# Fitting a minibinder to a Citrobacter N-acetyltransferase

A phenylalanine marks this site, sitting on a target helix beside a strand whose backbone is open to pairing. The target is an N-acetyltransferase family protein from Citrobacter, and the binder has 83 residues. All structures and outcomes here are computed, not measured.

Target sequence: MNLTIRYAVPADTLTLQTLGKSSYYHHFKELWDCPVELRQFIDSEYAPDQLENSLNDPSVTWLIAESDKPVGFAKISWDRPVSGGNHSGALLNKLYFAPGETGKGYGRILFEKAIDLDIAGSAGAVKQSPRINGESCWRK

Starting binder: YKYDIGKLLHYEDGELYIILIFYSRLSDEKKRAIFRKIARPLRDFAKDIKKKYNIKAIRLGIENLDGDDDSVDLDLNSSEELQ

Here is the predicted structure of the unmutated complex.
């Protein structure tokens, strides 16, 4: 199945929520001692209002990877300060695939897309307003 | 890599930096161990990316997120070139 990558839009909020919750639970549940705290974190992190706000944030780009359906996503936060210089970088702070969609080479395709956008953004093509906000732990 | 929060991508002067950012404080020994585990699998990927974008070098670094904010205590000179 060929993989395509597109920008997410606010209409993708429920798609991102579904992908985000299932992927995080699948990959990271064993890092957490308390299942209630894990659920609260996931519900907060992928709350529809949080997703809608970030989808409308010009300093944030969400990508959706699709085969016959959405199978993964990434989040890029632009203009992150780099200590030790007058530089900024792009933080790829989410890159996840649905359970059962890992190990197919899709992660490299999505990561290469993020690199492509970062290099293009260094030439000024995708740059947007700065954003400063940390994300908690994330894993494939 | 239980607690990484992402990858900082930085492109400057023909060089691409990929900095793995971890939530947990890591010793220098653990950073080197993680580097060795990750650098070898990335080699073929890095070769392809260097050719596609005419990049002089790709450098891999590993840093901790400092404190509660998004700042990264990054020393670009401490990153290592993927050969």
């Amino acid at each position: 199945m060929n993989l395509t990558i597109r920008y997410a839009v606010p209409a993708d909020t429920l798609t991102l929520q579904t992908l985000g919750k299932s992927s995080y639970y699948h990959h990271f549940k064993e890092l957490w001692d308390c299942p209630v705290e894990l659920r609260q974190f996931i519900d907060s992190e992928y709350a529809p209002d949080q997703l809608e706000n970030s989808l409308n944030d010009p300093s944030v780009t969400w990508l959706i990877a699709e085969s016959d359906k959405p199978v993964g996503f990434a989040k890029i936060s632009w203009d992150r300060p780099v200590s030790g210089g007058n530089h900024s970088g792009a933080l790829l702070n989410k890159l996840y695939f649905a359970p059962g969609e890992t190990g197919k080479g899709y992660g490299r395709i999505l990561f290469e897309k993020a690199i492509d956008l970062d290099i293009a953004g260094s030439a000024g093509a995708v740059k947007q307003s700065p954003r400063i906000n940390g994300e908690s732990c994330w894993r494939k | 890599y239980k607690y990484d929060i992402g990858k900082l991508l930085h492109y400057e002067d023909g060089e691409l930096y990929i900095i793995l950012i971890f939530y947990s404080r890591l010793s220098d020994e653990k950073k080197r161990a993680i580097f060795r585990k990750i650098a070898r699998p990335l080699r073929d990927f890095a070769k392809d990316i260097k050719k596609k974008y005419n990049i002089k070098a790709i450098r891999l670094g590993i840093e901790n997120l400092d404190g509660d904010d998004d700042s990264v205590d990054l020393d670009l000179n401490s990153s290592e070139e993927l050969q």

The binder's first strand pairs with target A90 and L92, while its first helix lies against the target helix bearing that phenylalanine, F111. Each trial swaps binder residues in the parent sequence, the best design so far.

## The paired strand and neighboring helix

Let's talk about I5M+K7L+F45I. It is predicted to hurt binding. On the binder's first strand, M5 only grazes target N93, as isoleucine did, and L7 keeps lysine's contacts with target L92 and F111. On the helix, the smaller I45 loses target I115. The binder shifts, with its I49 reaching I115 and its L42 reaching F111, but this apparently fails to replace the aromatic ring.

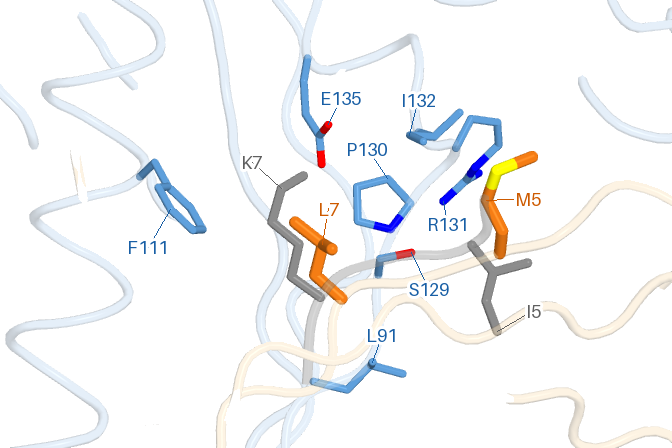
K7L and I5M near target L91 and F111, with old side chains gray, new ones orange and target residues blue. Dashes in these pictures mark polar contacts in a single prediction; the description keeps to bonds found in a majority of the models.

Honestly, the E12I+K31I+Y53H mutant looks like an improvement in the prediction. Binder I12 gives up a hydrogen bond to target H87 but still rests against it, and binder position 31 stays off the interface. On the helix, H53 retains tyrosine's hydrogen bond to target D116 and its contact with I119. The shorter ring may help the helices settle together, since binder I49 now meets target I115. All three swaps carry forward.

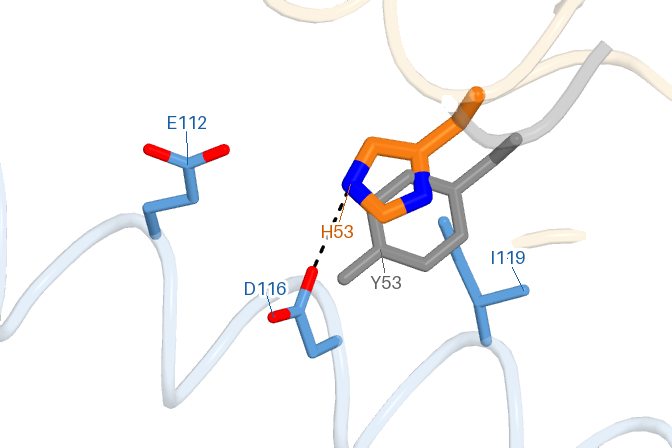
Y53H with target E112, D116 and I119.

Variant K2P+H10V+L16Y shows essentially no change in predicted affinity. On the binder's second strand, Y16 reaches target I115, D118 and I119 and hydrogen-bonds to D118, where leucine hardly made contact. However, V10 loses histidine's hydrogen bond to the target S88 backbone, and P2 loses lysine's contact with target F41. Gains and losses may cancel, and the parent sequence stays.

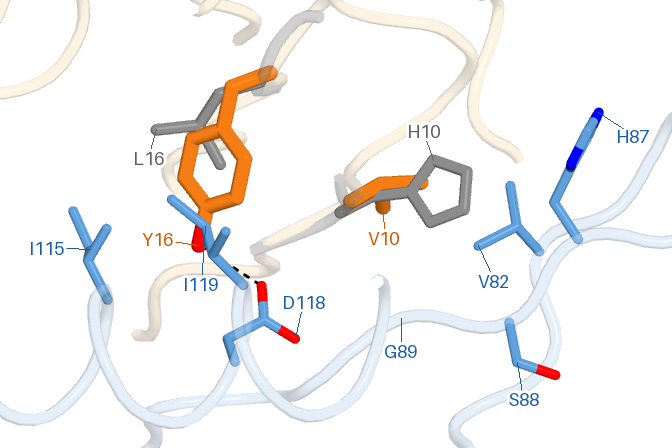
H10V and L16Y with target H87, S88, I115 and D118.

The model's verdict on L9S+F45Y+L74M is severely impaired binding. No reliable complex emerges, so the new contacts are unknown. In the parent sequence, binder L9 and F45 both press on target F111 and I115, while loop residue L74 bonds to target S83 through its backbone. A small polar serine and an added hydroxyl plausibly suit that oily patch poorly.

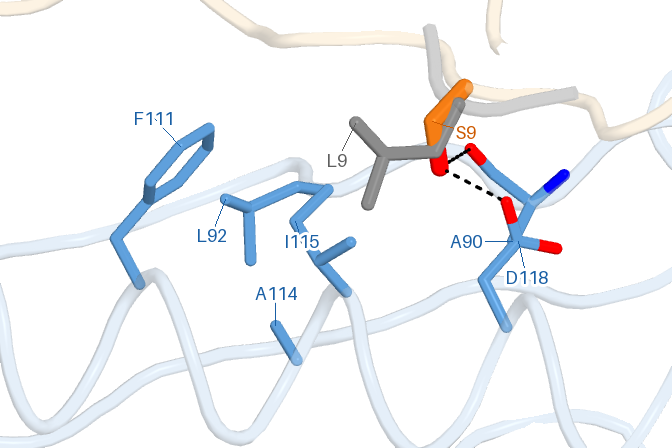
L9S with target A90, F111, I115 and D118.

K7E+L9Y+L74K versus the parent sequence: predicted to be much weaker. Again the binder finds no dependable placement. Glutamate would bring a negative charge near target F111, and tyrosine a bulky, polar-tipped ring into leucine's space. Either could disturb the paired strand, although the loop swap may also contribute.

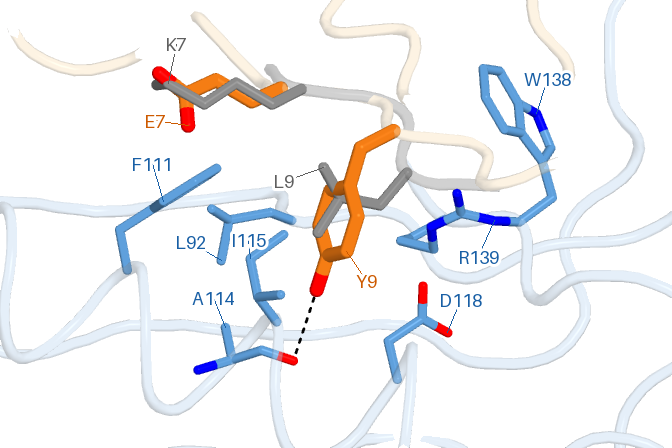
L9Y and K7E with target L92, F111 and I115.

Binding under L8A+L9F+Y23P is predicted to be impaired. Binder F9 keeps leucine's contacts and adds packing on target A90 and L92, but A8 loses target G89, and P23 loses a faint touch on target L91. The binder moves, and its H10 lets go of target H87 and S88. Extra bulk at position 9 may displace the strand, or proline may distort the neighboring one.

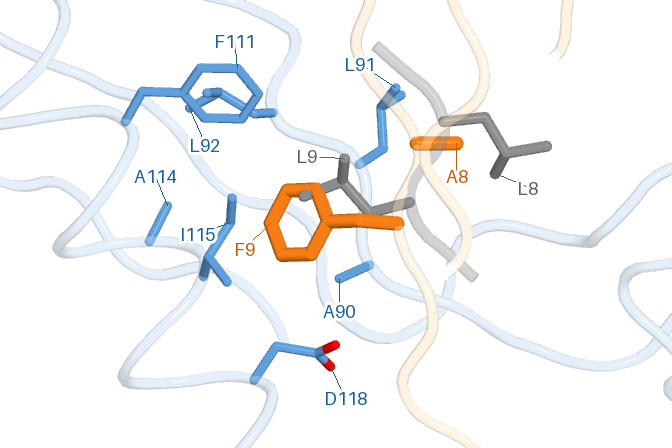
L9F and L8A with target A90, L91, L92 and F111.

Let's talk about K7S+L8F+D48Y. It leaves predicted binding about the same. Binder S7 preserves the backbone bond to target L92, so that bond does not need lysine. F8 spreads from target G89 onto V82, A90 and L91. On the helix, Y48 trades a salt bridge with target R108 for a hydrogen bond to E112, perhaps offsetting the broader packing. Nothing carries forward.

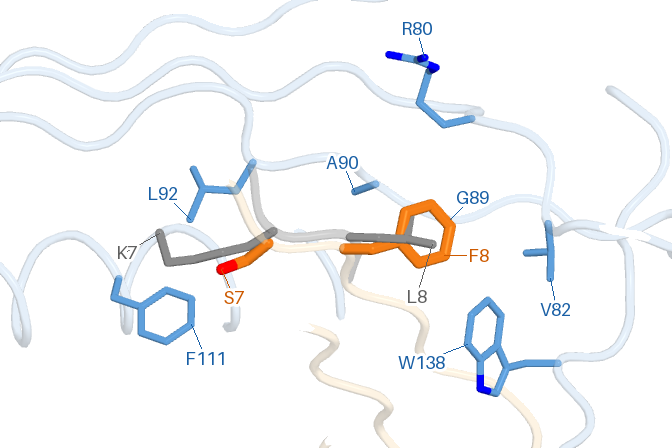
K7S and L8F with target V82, G89, A90 and L92.

Honestly, the G6K+K7P+L16Y mutant looks like a step forward in the model. Binder K6 lies against target N93, which glycine only brushed. P7 retains the contacts with target L92 and F111; proline can still accept a backbone hydrogen bond, and may stiffen the strand. Y16 again covers target I115 and I119 and bonds to D118, this time with binder H10 left in place. The trio joins the parent sequence.

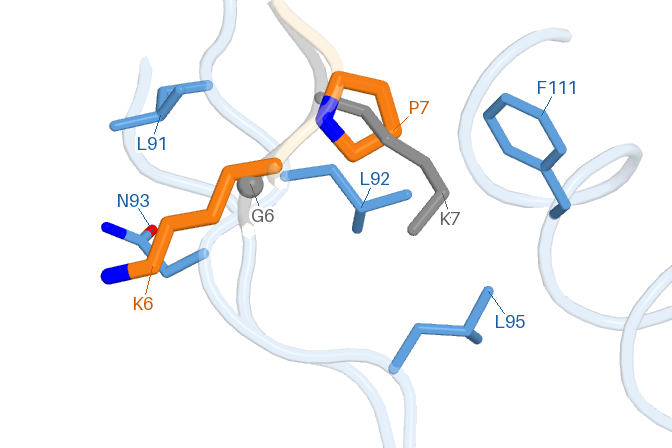
K7P and G6K with target L92, N93 and F111.

## The binder's N-terminus and strand

Variant K2P+S24G+I38T shows a large loss in predicted affinity. Binder K2 now makes a backbone hydrogen bond with target L31, which P2 loses as it rests on target W32 instead. Positions 24 and 38 make no lasting target contact, but glycine and threonine could loosen the binder's fold. The binder shifts, pulling its F45 off target E112 and I115. Since K2P appeared earlier in a neutral variant, its effect may depend on context.

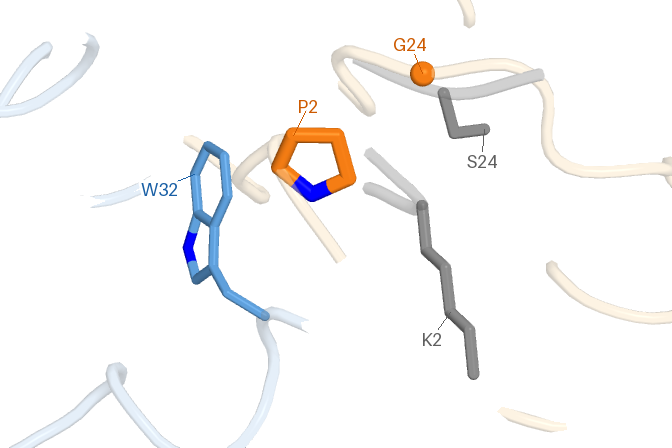
K2P and S24G near target W32, with the old binder laid onto the new pose.

The model's verdict on K6W+L8Y+I18Y is sharply impaired binding, with no trustworthy complex. Binder K6 had rested on target N93 and L8 on V82, G89 and L91, while I18 only skimmed target F111 and I115. Three large rings may overcrowd the strands, although phenylalanine was accommodated at position 8 earlier.

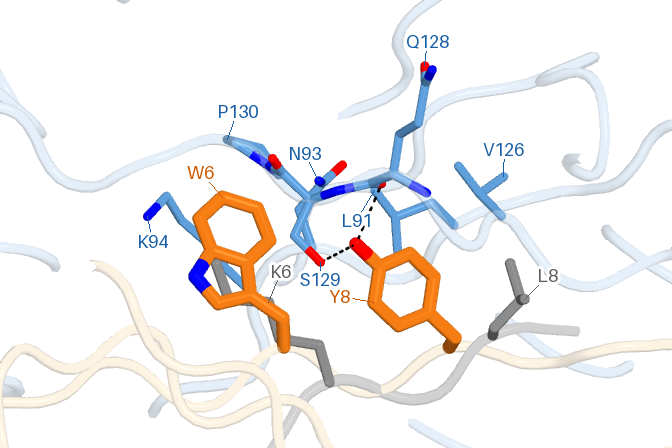
L8Y and K6W with target L91, N93 and K94.

Y1P+D4E versus the parent sequence: predicted to be stronger. At the binder's tip, proline rests against target W32 as tyrosine did. Binder D4 only grazed target Y96, whereas E4 hydrogen-bonds to target Y24, probably thanks to its extra methylene. Both swaps are kept, though binder D70 loses a hydrogen bond to target N93.

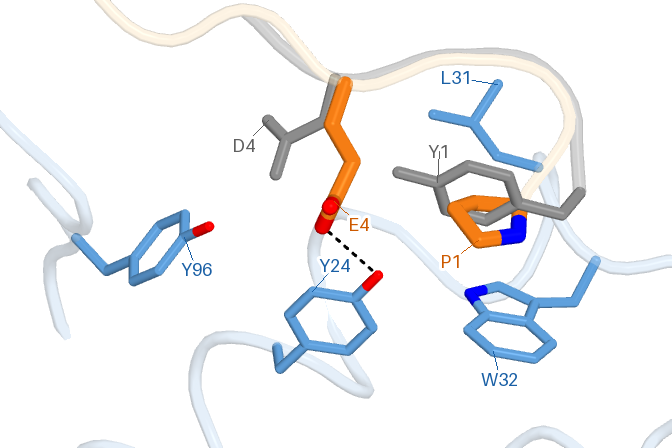
Y1P and D4E with target Y24, W32 and Y96.

## The helical face and flanking loops

Binding under K2W+F45W+H53Y is predicted to be badly impaired, and no convincing arrangement remains. Binder K2 had paired with target L31, and H53 had bonded to target D116. Tyrosine at 53 was workable in the starting design, so suspicion falls on the tryptophans. W45 in particular may be too wide for phenylalanine's seat among target R108, F111, E112 and I115.

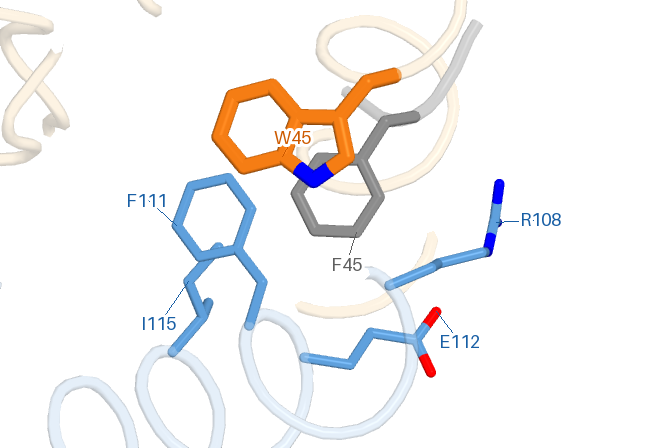
F45W with target R108, F111, E112 and I115, the variant laid onto the earlier design's pose.

Let's talk about L9K+I12Y+I55R. It is expected to hurt binding greatly, leaving no credible complex. Binder L9, I12 and I55 had touched target I115, H87 and, lightly, I119. Lysine and arginine would bring charge to hydrophobic surfaces, a likely penalty, while tyrosine adds bulk beside the target histidine.

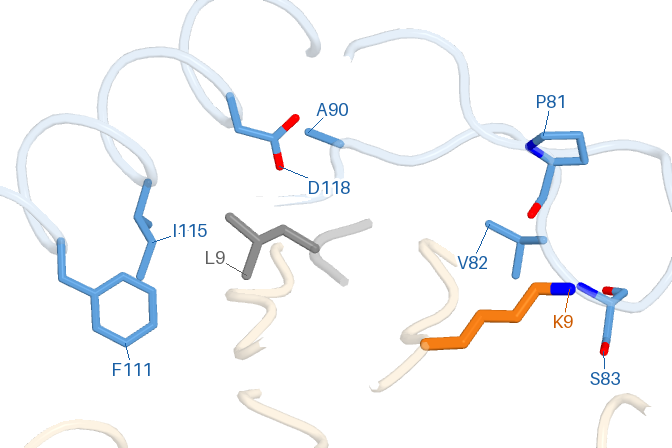
L9K with target A90, F111 and I115, the variant laid onto the earlier design's pose.

Honestly, the I55L+D68T mutant looks like an improvement, as modelled. Neither new loop residue holds a contact with the target, and L55 even loses isoleucine's light touch on target I119. Elsewhere, binder K6 gains a hydrogen bond to target N93, and binder Y11 reaches target A123. The swaps' own contacts do not explain the gain, which may be indirect. Both carry forward.

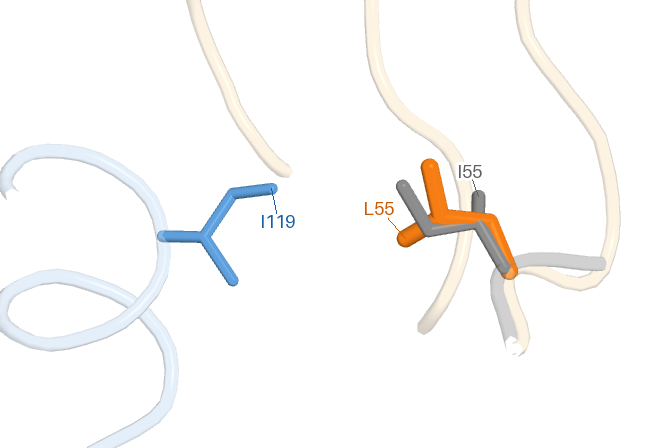
I55L with target I119.

## Along the paired strand

Variant Y3F+L9Y+D70A shows a steep loss in predicted affinity, and the binder cannot be placed reliably. Binder Y3 had rested on target L31, and D70 had no stable target partner. Those swaps strip polar groups from loops, while L9Y enlarges a side chain facing target F111. L9Y is the leading suspect, having also appeared in an earlier variant without a reliable complex.

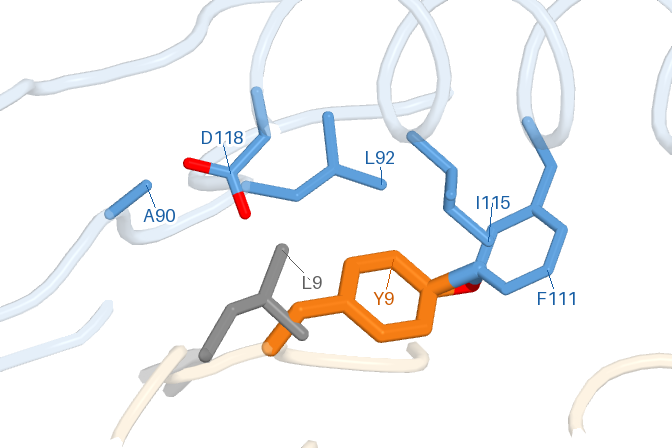
L9Y with target A90, L92, F111 and I115.

The model's verdict on P7V+L8Q is impaired binding. Binder V7 keeps the backbone bond to target L92 but loses F111. Polar Q8 retains target V82 while giving up G89 and L91. The binder shifts, and its first two residues leave target W32 and L31. Thinner hydrophobic packing probably unsettles the strand, so the parent sequence stands.

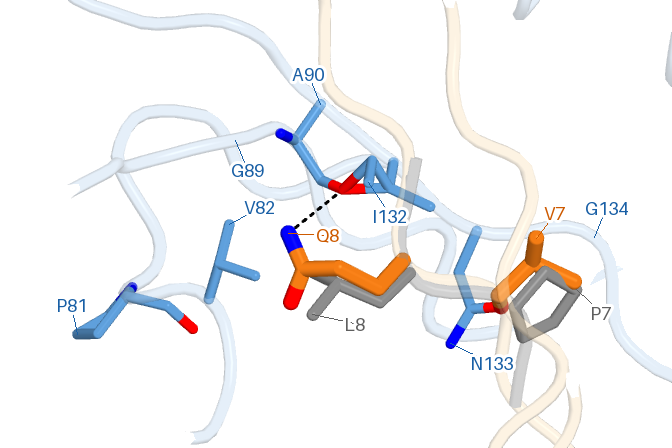
P7V and L8Q with target V82, G89 and A90.

## What this target wants

The best design carries Y1P+D4E+G6K+K7P+E12I+L16Y+K31I+Y53H+I55L+D68T. It is predicted to bind far better than the start, with a confidently modelled interface.

Final binder: PKYEIKPLLHYIDGEYYIILIFYSRLSDEKIRAIFRKIARPLRDFAKDIKKKHNLKAIRLGIENLDGTDDSVDLDLNSSEELQ

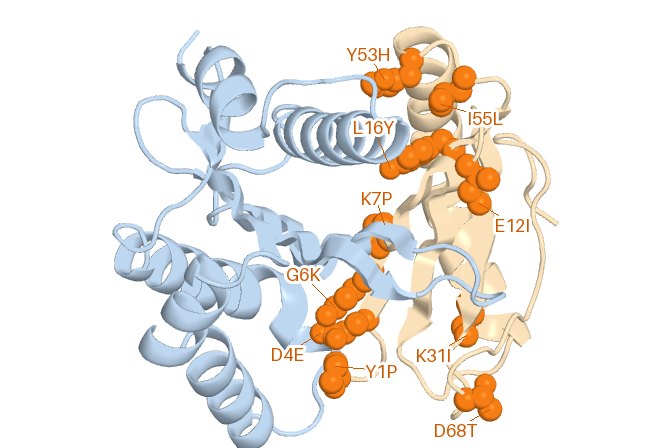
The whole final complex, with the target pale blue, the binder pale orange and side chains that differ from the start as orange spheres.

Because swaps came in groups, individual preferences are inferences. The predictions favor a strand paired to target A90 and L92, with binder P7, L9 and F45 gathered around target F111. Every variant replacing L9 or F45 lost ground, whether the substitute was smaller, larger or more polar. Position 8 appears to need a substantial nonpolar side chain, leucine or possibly phenylalanine, against target V82, G89 and L91.

Around this core, the predictions favor side chains that reach polar partners: binder E4 to target Y24, K6 to N93, Y16 to D118 and H53 to D116. Binder D48 complements the charge of target R108, as binder K52 does for target E112 and D116. At the tip, they favor binder P1 against target W32 and an intact backbone bond from binder K2 to target L31. They argue against bringing charge onto the hydrophobic patch or adding several bulky rings at once.